The target is a putative pre-16S rRNA nuclease from Eubacteriales.

Target sequence: MRILAIDYGERRSGLAFSDVSELLCAKAYTIKHYSDGELLDKLLKEIEENEVEKILLGLPRNMDGSEGERAEKSRALGEALKAACGLEVVFIDERLTSVEAHSILQSCGKRERKHKDKVDAVAASLILSTYLDSKR

Starting nanobody, numbered sequentially along its chain: QLQLVESGGGLVQPGGSLRLSCEASGFTFTTSMMYWYRQAPGKQRELVAFIFLLGKARYADSVKGRFTISRDNAKNTVYLQMNSLRPEDTAIYYCAKFMYEGGRFPWYWGKGTPVTVSS

A model of the two together, with the target as the first chain:
Amino acid sequence: MRILAIDYGERRSGLAFSDVSELLCAKAYTIKHYSDGELLDKLLKEIEENEVEKILLGLPRNMDGSEGERAEKSRALGEALKAACGLEVVFIDERLTSVEAHSILQSCGKRERKHKDKVDAVAASLILSTYLDSKR
Amino acid sequence: QLQLVESGGGLVQPGGSLRLSCEASGFTFTTSMMYWYRQAPGKQRELVAFIFLLGKARYADSVKGRFTISRDNAKNTVYLQMNSLRPEDTAIYYCAKFMYEGGRFPWYWGKGTPVTVSS
Repeated sequence: MRILAIDYGERRSGLAFSDVSELLCAKAYTIKHYSDGELLDKLLKEIEENEVEKILLGLPRNMDGSEGERAEKSRALGEALKAACGLEVVFIDERLTSVEAHSILQSCGKRERKHKDKVDAVAASLILSTYLDSKR
Repeated sequence: QLQLVESGGGLVQPGGSLRLSCEASGFTFTTSMMYWYRQAPGKQRELVAFIFLLGKARYADSVKGRFTISRDNAKNTVYLQMNSLRPEDTAIYYCAKFMYEGGRFPWYWGKGTPVTVSS
């Protein structure tokens, strides 16, 4: 099945898609949005276009494990996605994925380090990889 | 102002067909998912079908193979073609739109169009 992993953000969200075999991340990129409603509409378009059947949604907890407003918005987005299209939504703790994303981008060169949207896409791909590895 | 106006309901014999229409306004139709629900007397409102913005559709098991949801973005209209109707399909059929704002996702409903399937 095709899995979509989402790294939620207020203005930018990272997306990563599995291949149909659930072995690899097939593609990743960032989408921009100015409201949660716009984000939902764009996600529903991506779900249709890519024939997504399961959603992984990052849960941005603080490093001490507590949840703030961003985690609450991520949970609300997951509930909205389930209500809109009936797909399963699995929450993934992303406490260290942003740090790993920056480390990966620094290994790629100077030009890539200037593009904040690449951080979100790499973070989404790490959410996906964490899930896929846990299923093996 | 968001408005959903259903039409096309009526009385039909078992095995017959009806086509429901829902004209939509007050939102960007071309980027929206659209839904058909129904409610039989004394029962909870239930999903019948929904359609994504590019035309892929999903159906409740009870209507799969008999009902077809479609959309015409030029007319801001969603349709429900109902074939091989059964008495169990008797209900008020509602067009619906899902909105998401501020962590809330209210449903908006049309007034409904009644469908009666009986001999």

All structures here are computed, and every effect on binding is a prediction rather than a measurement.

## Step 1: Tyr100→Arg

The starting nanobody is the first template. Its CDR3 residue Tyr100 packs against target Asp36, Leu40, Leu77 and Ala80 and hydrogen-bonds to the Leu77 backbone. Against the template, the Tyr100→Arg variant loses heavily on predicted affinity. No reliable pose emerges, perhaps because a flexible, charged chain substitutes poorly for a ring on this largely nonpolar patch.

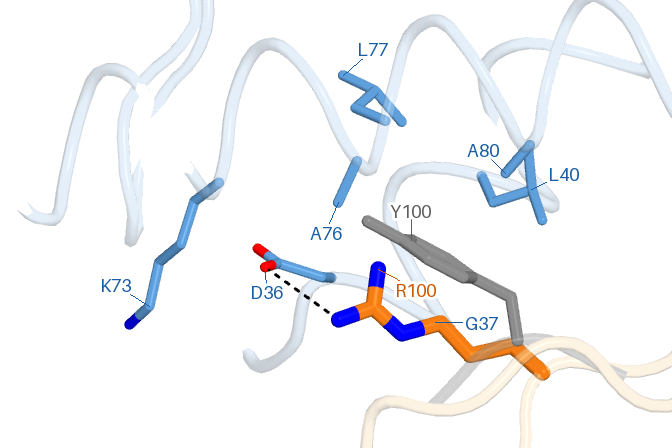
Tyr100→Arg, with the old side chain gray, the new one orange and target residues, including Asp36, Leu40, Leu77 and Ala80, blue. Dashes in these pictures mark polar contacts in a single prediction; some don't hold up in repeat predictions, and the text doesn't count them.

## Step 2: Leu54→Arg

In CDR2, Leu54 touches target Glu48 and Glu49, and its backbone hydrogen-bonds to Glu48. Consider Leu54→Arg, which is predicted to worsen binding greatly. The variant has no convincing placement. Nearby acids might seem to invite arginine, but leucine's shape probably matters more than charge pairing.

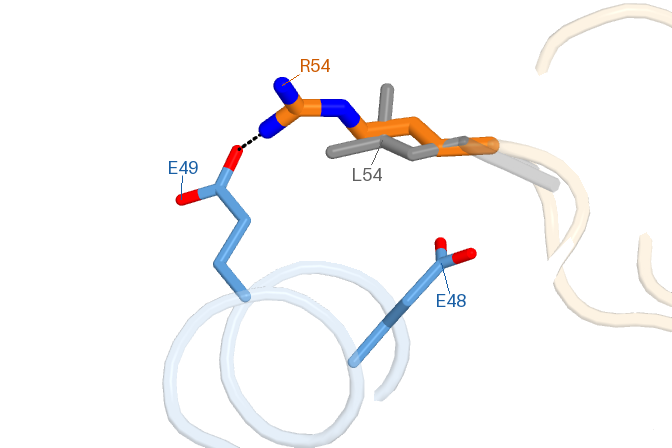
Leu54→Arg beside target Glu48 and Glu49.

## Step 3: Tyr100→Val

Valine replaces the ring that lies against target Asp36, Leu40, Leu77 and Ala80. With Tyr100→Val in place, modelled binding is far worse than the template's, and the pose is uncertain. Hydrophobicity alone seems insufficient, since valine lacks both tyrosine's reach and its hydroxyl.

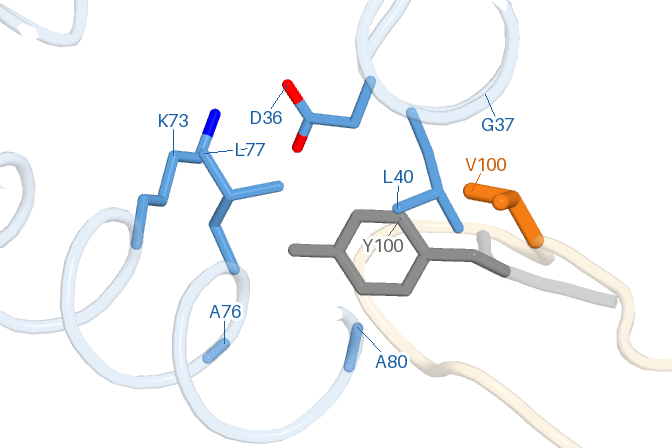
Tyr100→Val near target Asp36, Leu40, Leu77 and Ala80.

## Step 4: Leu54→Tyr

This replacement puts an aromatic ring where leucine meets target Glu48 and Glu49. Binding is predicted to be much weakened relative to the template. No dependable arrangement results, possibly because the ring disturbs the turn whose backbone holds Glu48.

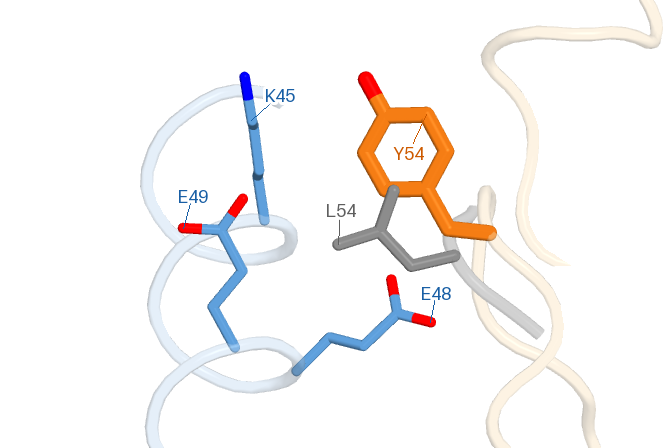
Leu54→Tyr with target Lys45, Glu48 and Glu49.

## Step 5: Phe52→Leu

Phe52 in CDR2 rests on target Ile47, Glu48 and Cys85. Of the two, the template and the Phe52→Leu variant, the better predicted binder is by far the template. The variant's contacts cannot be assigned, but leucine may be too small to span the helical surfaces that the ring covers.

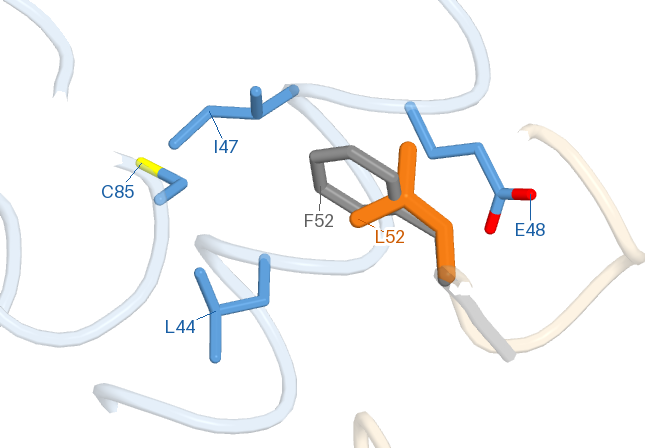
Phe52→Leu laid onto the template's pose, with target Leu44, Ile47, Glu48 and Cys85.

## Step 6: Tyr35→Lys

The binder's Tyr35, in CDR1, contacts target Ala84 and hydrogen-bonds to its backbone. Against the template, Tyr35→Lys loses badly on computed affinity and yields no trustworthy pose. Lysine can donate hydrogen bonds, but burying its charge against alanine is probably costly.

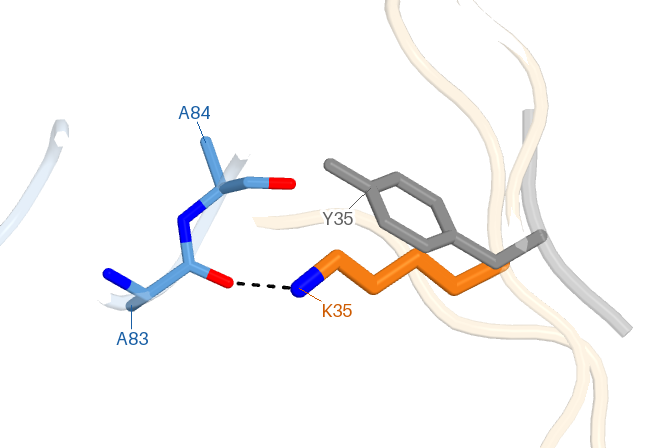
Tyr35→Lys beside target Ala83 and Ala84.

## Step 7: Phe29→Glu

Phe29 in CDR1 makes no consistent contact with the target. Consider Phe29→Glu, which is expected to improve binding and becomes the template. Glu29 has no steady partner either, and binder Met33 loses contact with target Ala84. The contacts do not explain the gain.

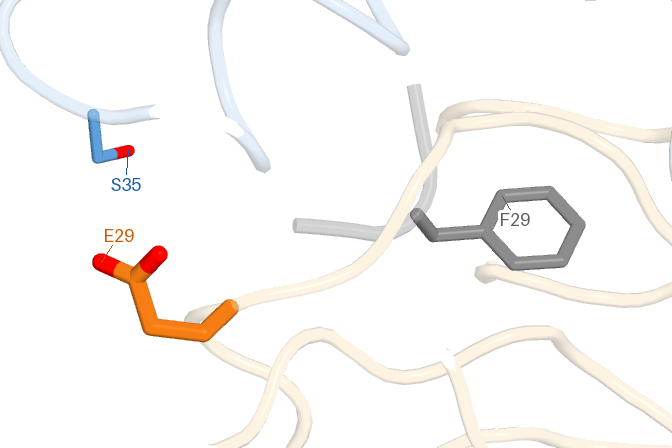
Phe29→Glu near target Ser35, with the old binder laid onto the new pose.

## Step 8: Phe52→Arg

In this template, Phe52 touches target Leu44 as well as Ile47, Glu48 and Cys85. With Phe52→Arg in place, predicted engagement is far worse. No clear binding mode appears, which suggests that this mostly nonpolar patch needs the ring's broad, uncharged face.

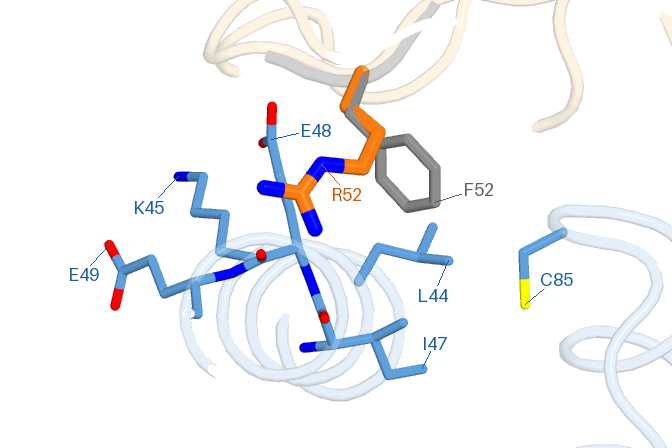
Phe52→Arg laid onto the template's pose, near target Leu44, Ile47, Glu48 and Cys85.

## Step 9: Phe98→Val

Phe98 in CDR3 lies against target Ala83 and Ala84. For Phe98→Val, the prediction is improved binding, and the replacement joins Glu29 in the template. Val98 only grazes target Leu40, while binder Phe105 gains contacts with target Ala76 and Leu77. The smaller residue may let the rest of the loop settle more closely.

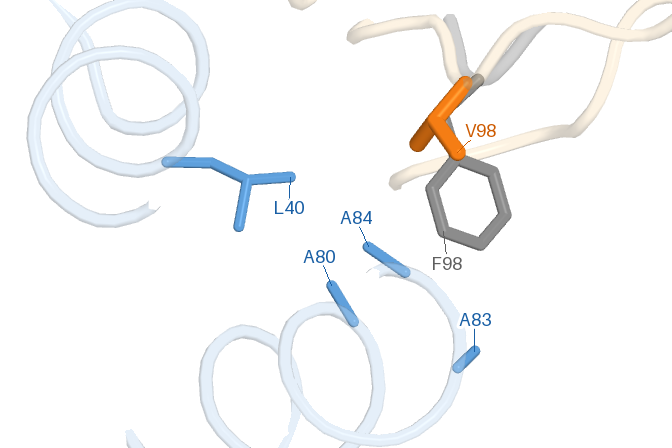
Phe98→Val with target Leu40, Ala80, Ala83 and Ala84.

## Step 10: Leu54→Asn

Binder Leu54 still packs against target Glu48 and bonds to it through the backbone. Between the template and Leu54→Asn, the template is predicted to bind much better. The variant's pose is unresolved. Asparagine is near leucine in size, so this result, with those for arginine and tyrosine, suggests a need for an aliphatic side chain.

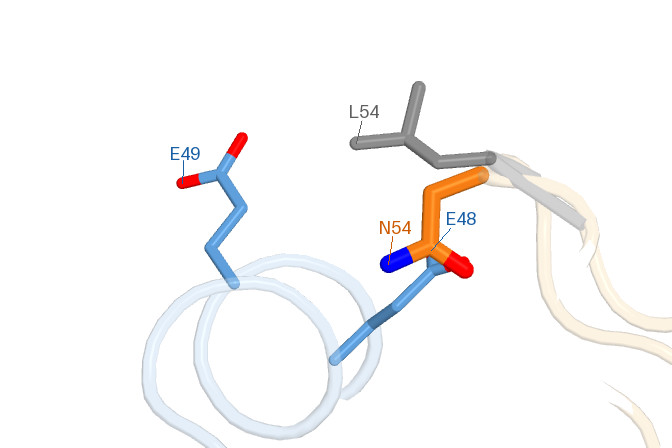
Leu54→Asn laid onto the template's pose, beside target Glu48 and Glu49.

## Step 11: Met33→Ala

Met33 in CDR1 sits against target Leu44. Compared with the template, the Met33→Ala variant loses on predicted affinity. Alanine scarcely reaches Leu44. Binder Phe52 picks up contact with that leucine, but apparently cannot make up for methionine's long nonpolar chain.

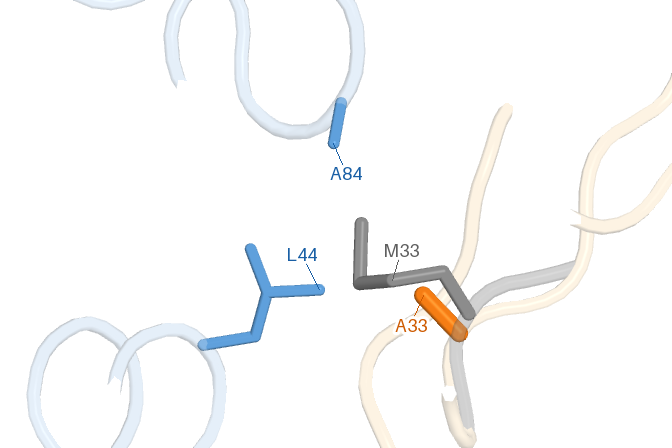
Met33→Ala with target Leu44 and Ala84.

## Step 12: Tyr100→Arg

Binder Tyr100 now lies along target Ser35, Asp36 and Gly37, where a loop enters a helix. Consider Tyr100→Arg in this setting, where it is computed to worsen binding sharply. Arginine keeps only Gly37 and the pose shifts, separating binder Thr31 from target Leu44 and binder Leu53's side chain from target Lys45. The ring may help position the whole nanobody.

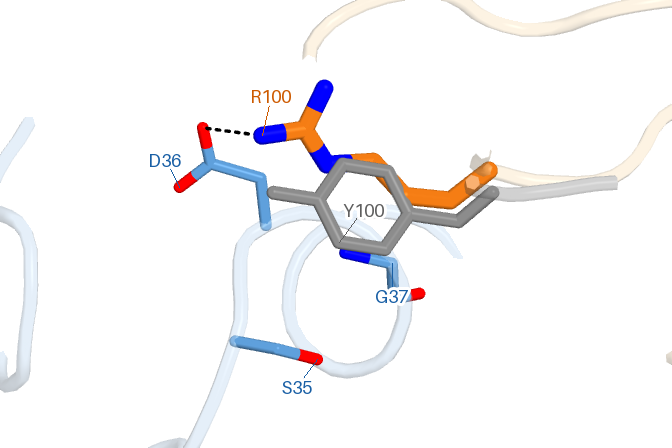
Tyr100→Arg beside target Ser35, Asp36 and Gly37.

## Step 13: Phe52→Arg

In the template carrying Val98, Phe52 covers target Ile47, Glu48 and Cys85. With Phe52→Arg in place, the target is expected to be held far less well. Again no credible pose forms. Any attraction to Glu48 seems unable to repay the lost aromatic packing.

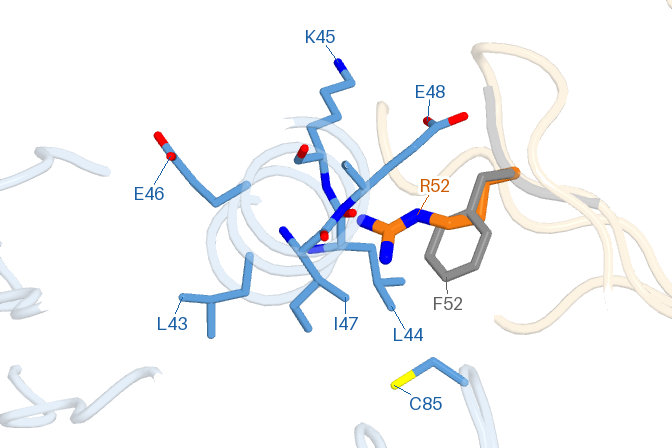
Phe52→Arg laid onto the template's pose, with target Leu44, Ile47, Glu48 and Cys85.

## Step 14: Tyr100→Glu

Here an acid replaces the ring lying on target Ser35, Asp36 and Gly37. Predicted binding is greatly weakened relative to the template. Glu100 touches Asp36 and Gly37, bringing like charges together, and binder Leu53 loses its backbone hydrogen bond to target Glu48. Repulsion from Asp36 probably adds to the cost of removing the ring.

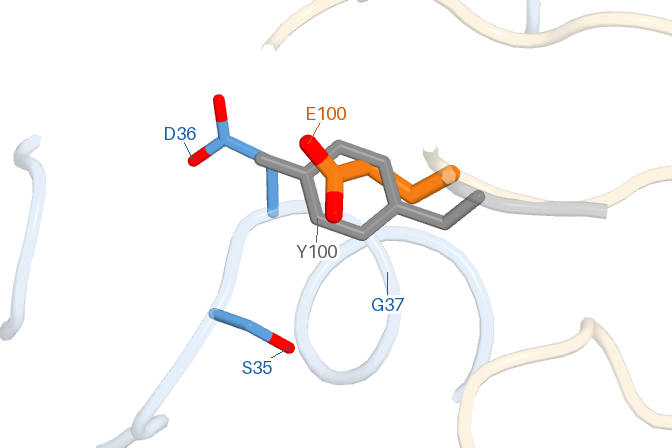
Tyr100→Glu beside target Ser35, Asp36 and Gly37.

## Step 15: Phe52→Lys

Lysine takes the place of the ring contacting target Ile47, Glu48 and Cys85. Of the template and the Phe52→Lys variant, the template is much the stronger modelled binder. The variant cannot be placed with confidence. Like leucine and arginine, lysine presumably fails to reproduce phenylalanine's flat nonpolar surface.

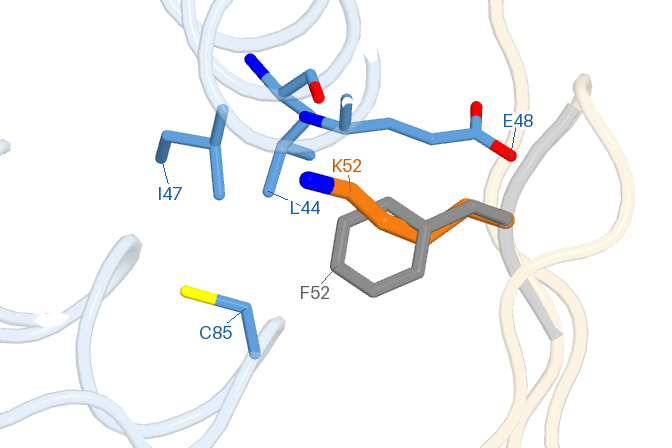
Phe52→Lys laid onto the template's pose, near target Leu44, Ile47, Glu48 and Cys85.

## Step 16: Ser32→Tyr

Ser32 in CDR1 hydrogen-bonds to target Asp41 through both backbone and side chain. Against the template, Ser32→Tyr loses by a wide margin on predicted affinity. Tyrosine instead reaches target Leu44, Lys45 and Glu48, hydrogen-bonding to the last, while binder Thr31 leaves target Leu40, Asp41 and Leu44. The added bulk appears to pry CDR1 off the helix.

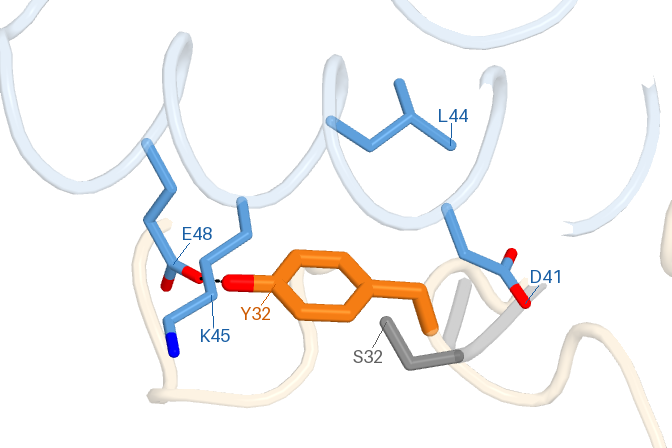
Ser32→Tyr with target Asp41, Leu44, Lys45 and Glu48.

## Step 17: Ser32→Arg

This replacement exchanges the serine bonded to target Asp41 for a long, positive side chain. With Ser32→Arg in place, computed binding falls far below the template's, and no well-defined complex emerges. A salt bridge is conceivable, but the close approach to Asp41 probably requires a small residue.

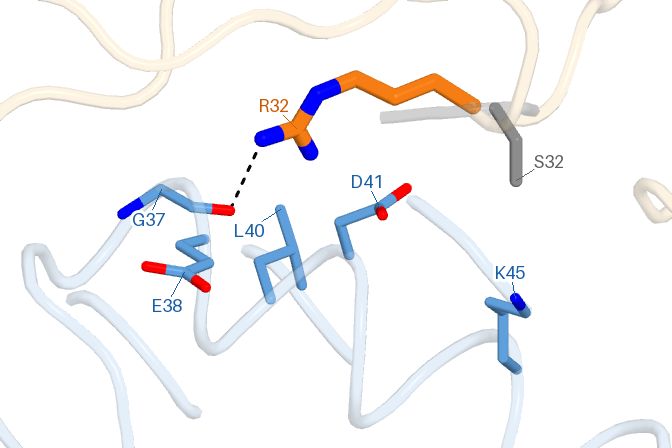
Ser32→Arg near target Glu38, Leu40, Asp41 and Lys45.

## Step 18: Met99→Gly

Met99 in CDR3 has no lasting contact with the target. Consider Met99→Gly, which is predicted to improve binding and is kept. Glycine also lacks a steady contact, but binder Glu29 gains a hydrogen bond to the backbone of target Glu38, and binder Phe52 regains target Leu44. The effect is probably indirect, arising from a more flexible or less crowded loop.

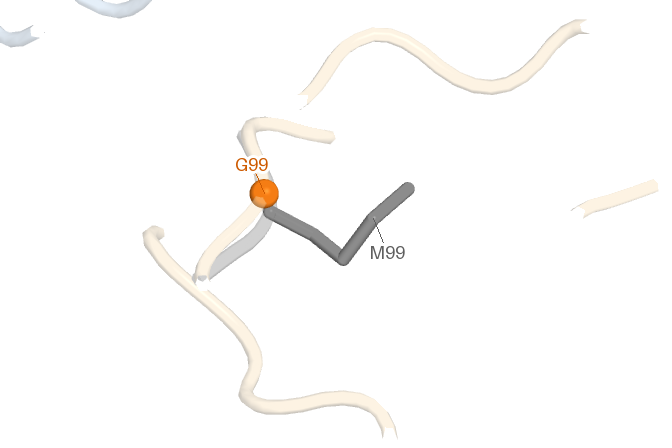
Met99→Gly, with no target residue close enough to be drawn.

## What the target asks of a binder

The best design carries Phe29→Glu, Phe98→Val and Met99→Gly. It is predicted to bind far better than the starting nanobody, and its interface is modelled with confidence.

Final sequence: QLQLVESGGGLVQPGGSLRLSCEASGFTETTSMMYWYRQAPGKQRELVAFIFLLGKARYADSVKGRFTISRDNAKNTVYLQMNSLRPEDTAIYYCAKVGYEGGRFPWYWGKGTPVTVSS

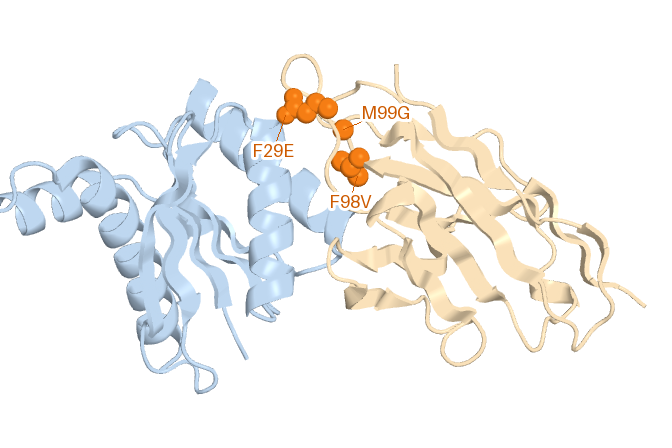
The final complex, with the target pale blue, the binder pale orange and side chains that differ from the start as orange spheres.

The predictions favor a binder that grips the target helix bearing Asp41, Leu44 and Glu48. In CDR1, small, polar Ser32 bonds to Asp41, Thr31 packs alongside, and long, nonpolar Met33 covers Leu44. In CDR2, the backbone from Leu53 to Lys56 holds Glu48, with leucine preferred at position 54.

Aromatic residues are favored at binder Phe52, which spans target Leu44, Ile47 and Cys85, at binder Tyr35 against target Ala84, and at binder Tyr100 along target Ser35 to Gly37. Binder Phe50, Phe105 and Trp107 add modelled packing, though no replacement tests them.

Around this core, the predictions favor glutamate at binder position 29, which ultimately hydrogen-bonds to target Ser35 and the Glu38 backbone, and smaller residues at 98 and 99. They disfavor removing the rings at 35, 52 and 100, enlarging Ser32, shortening Met33, and trading a well-fitted side chain for a positive charge merely because a target acid lies nearby.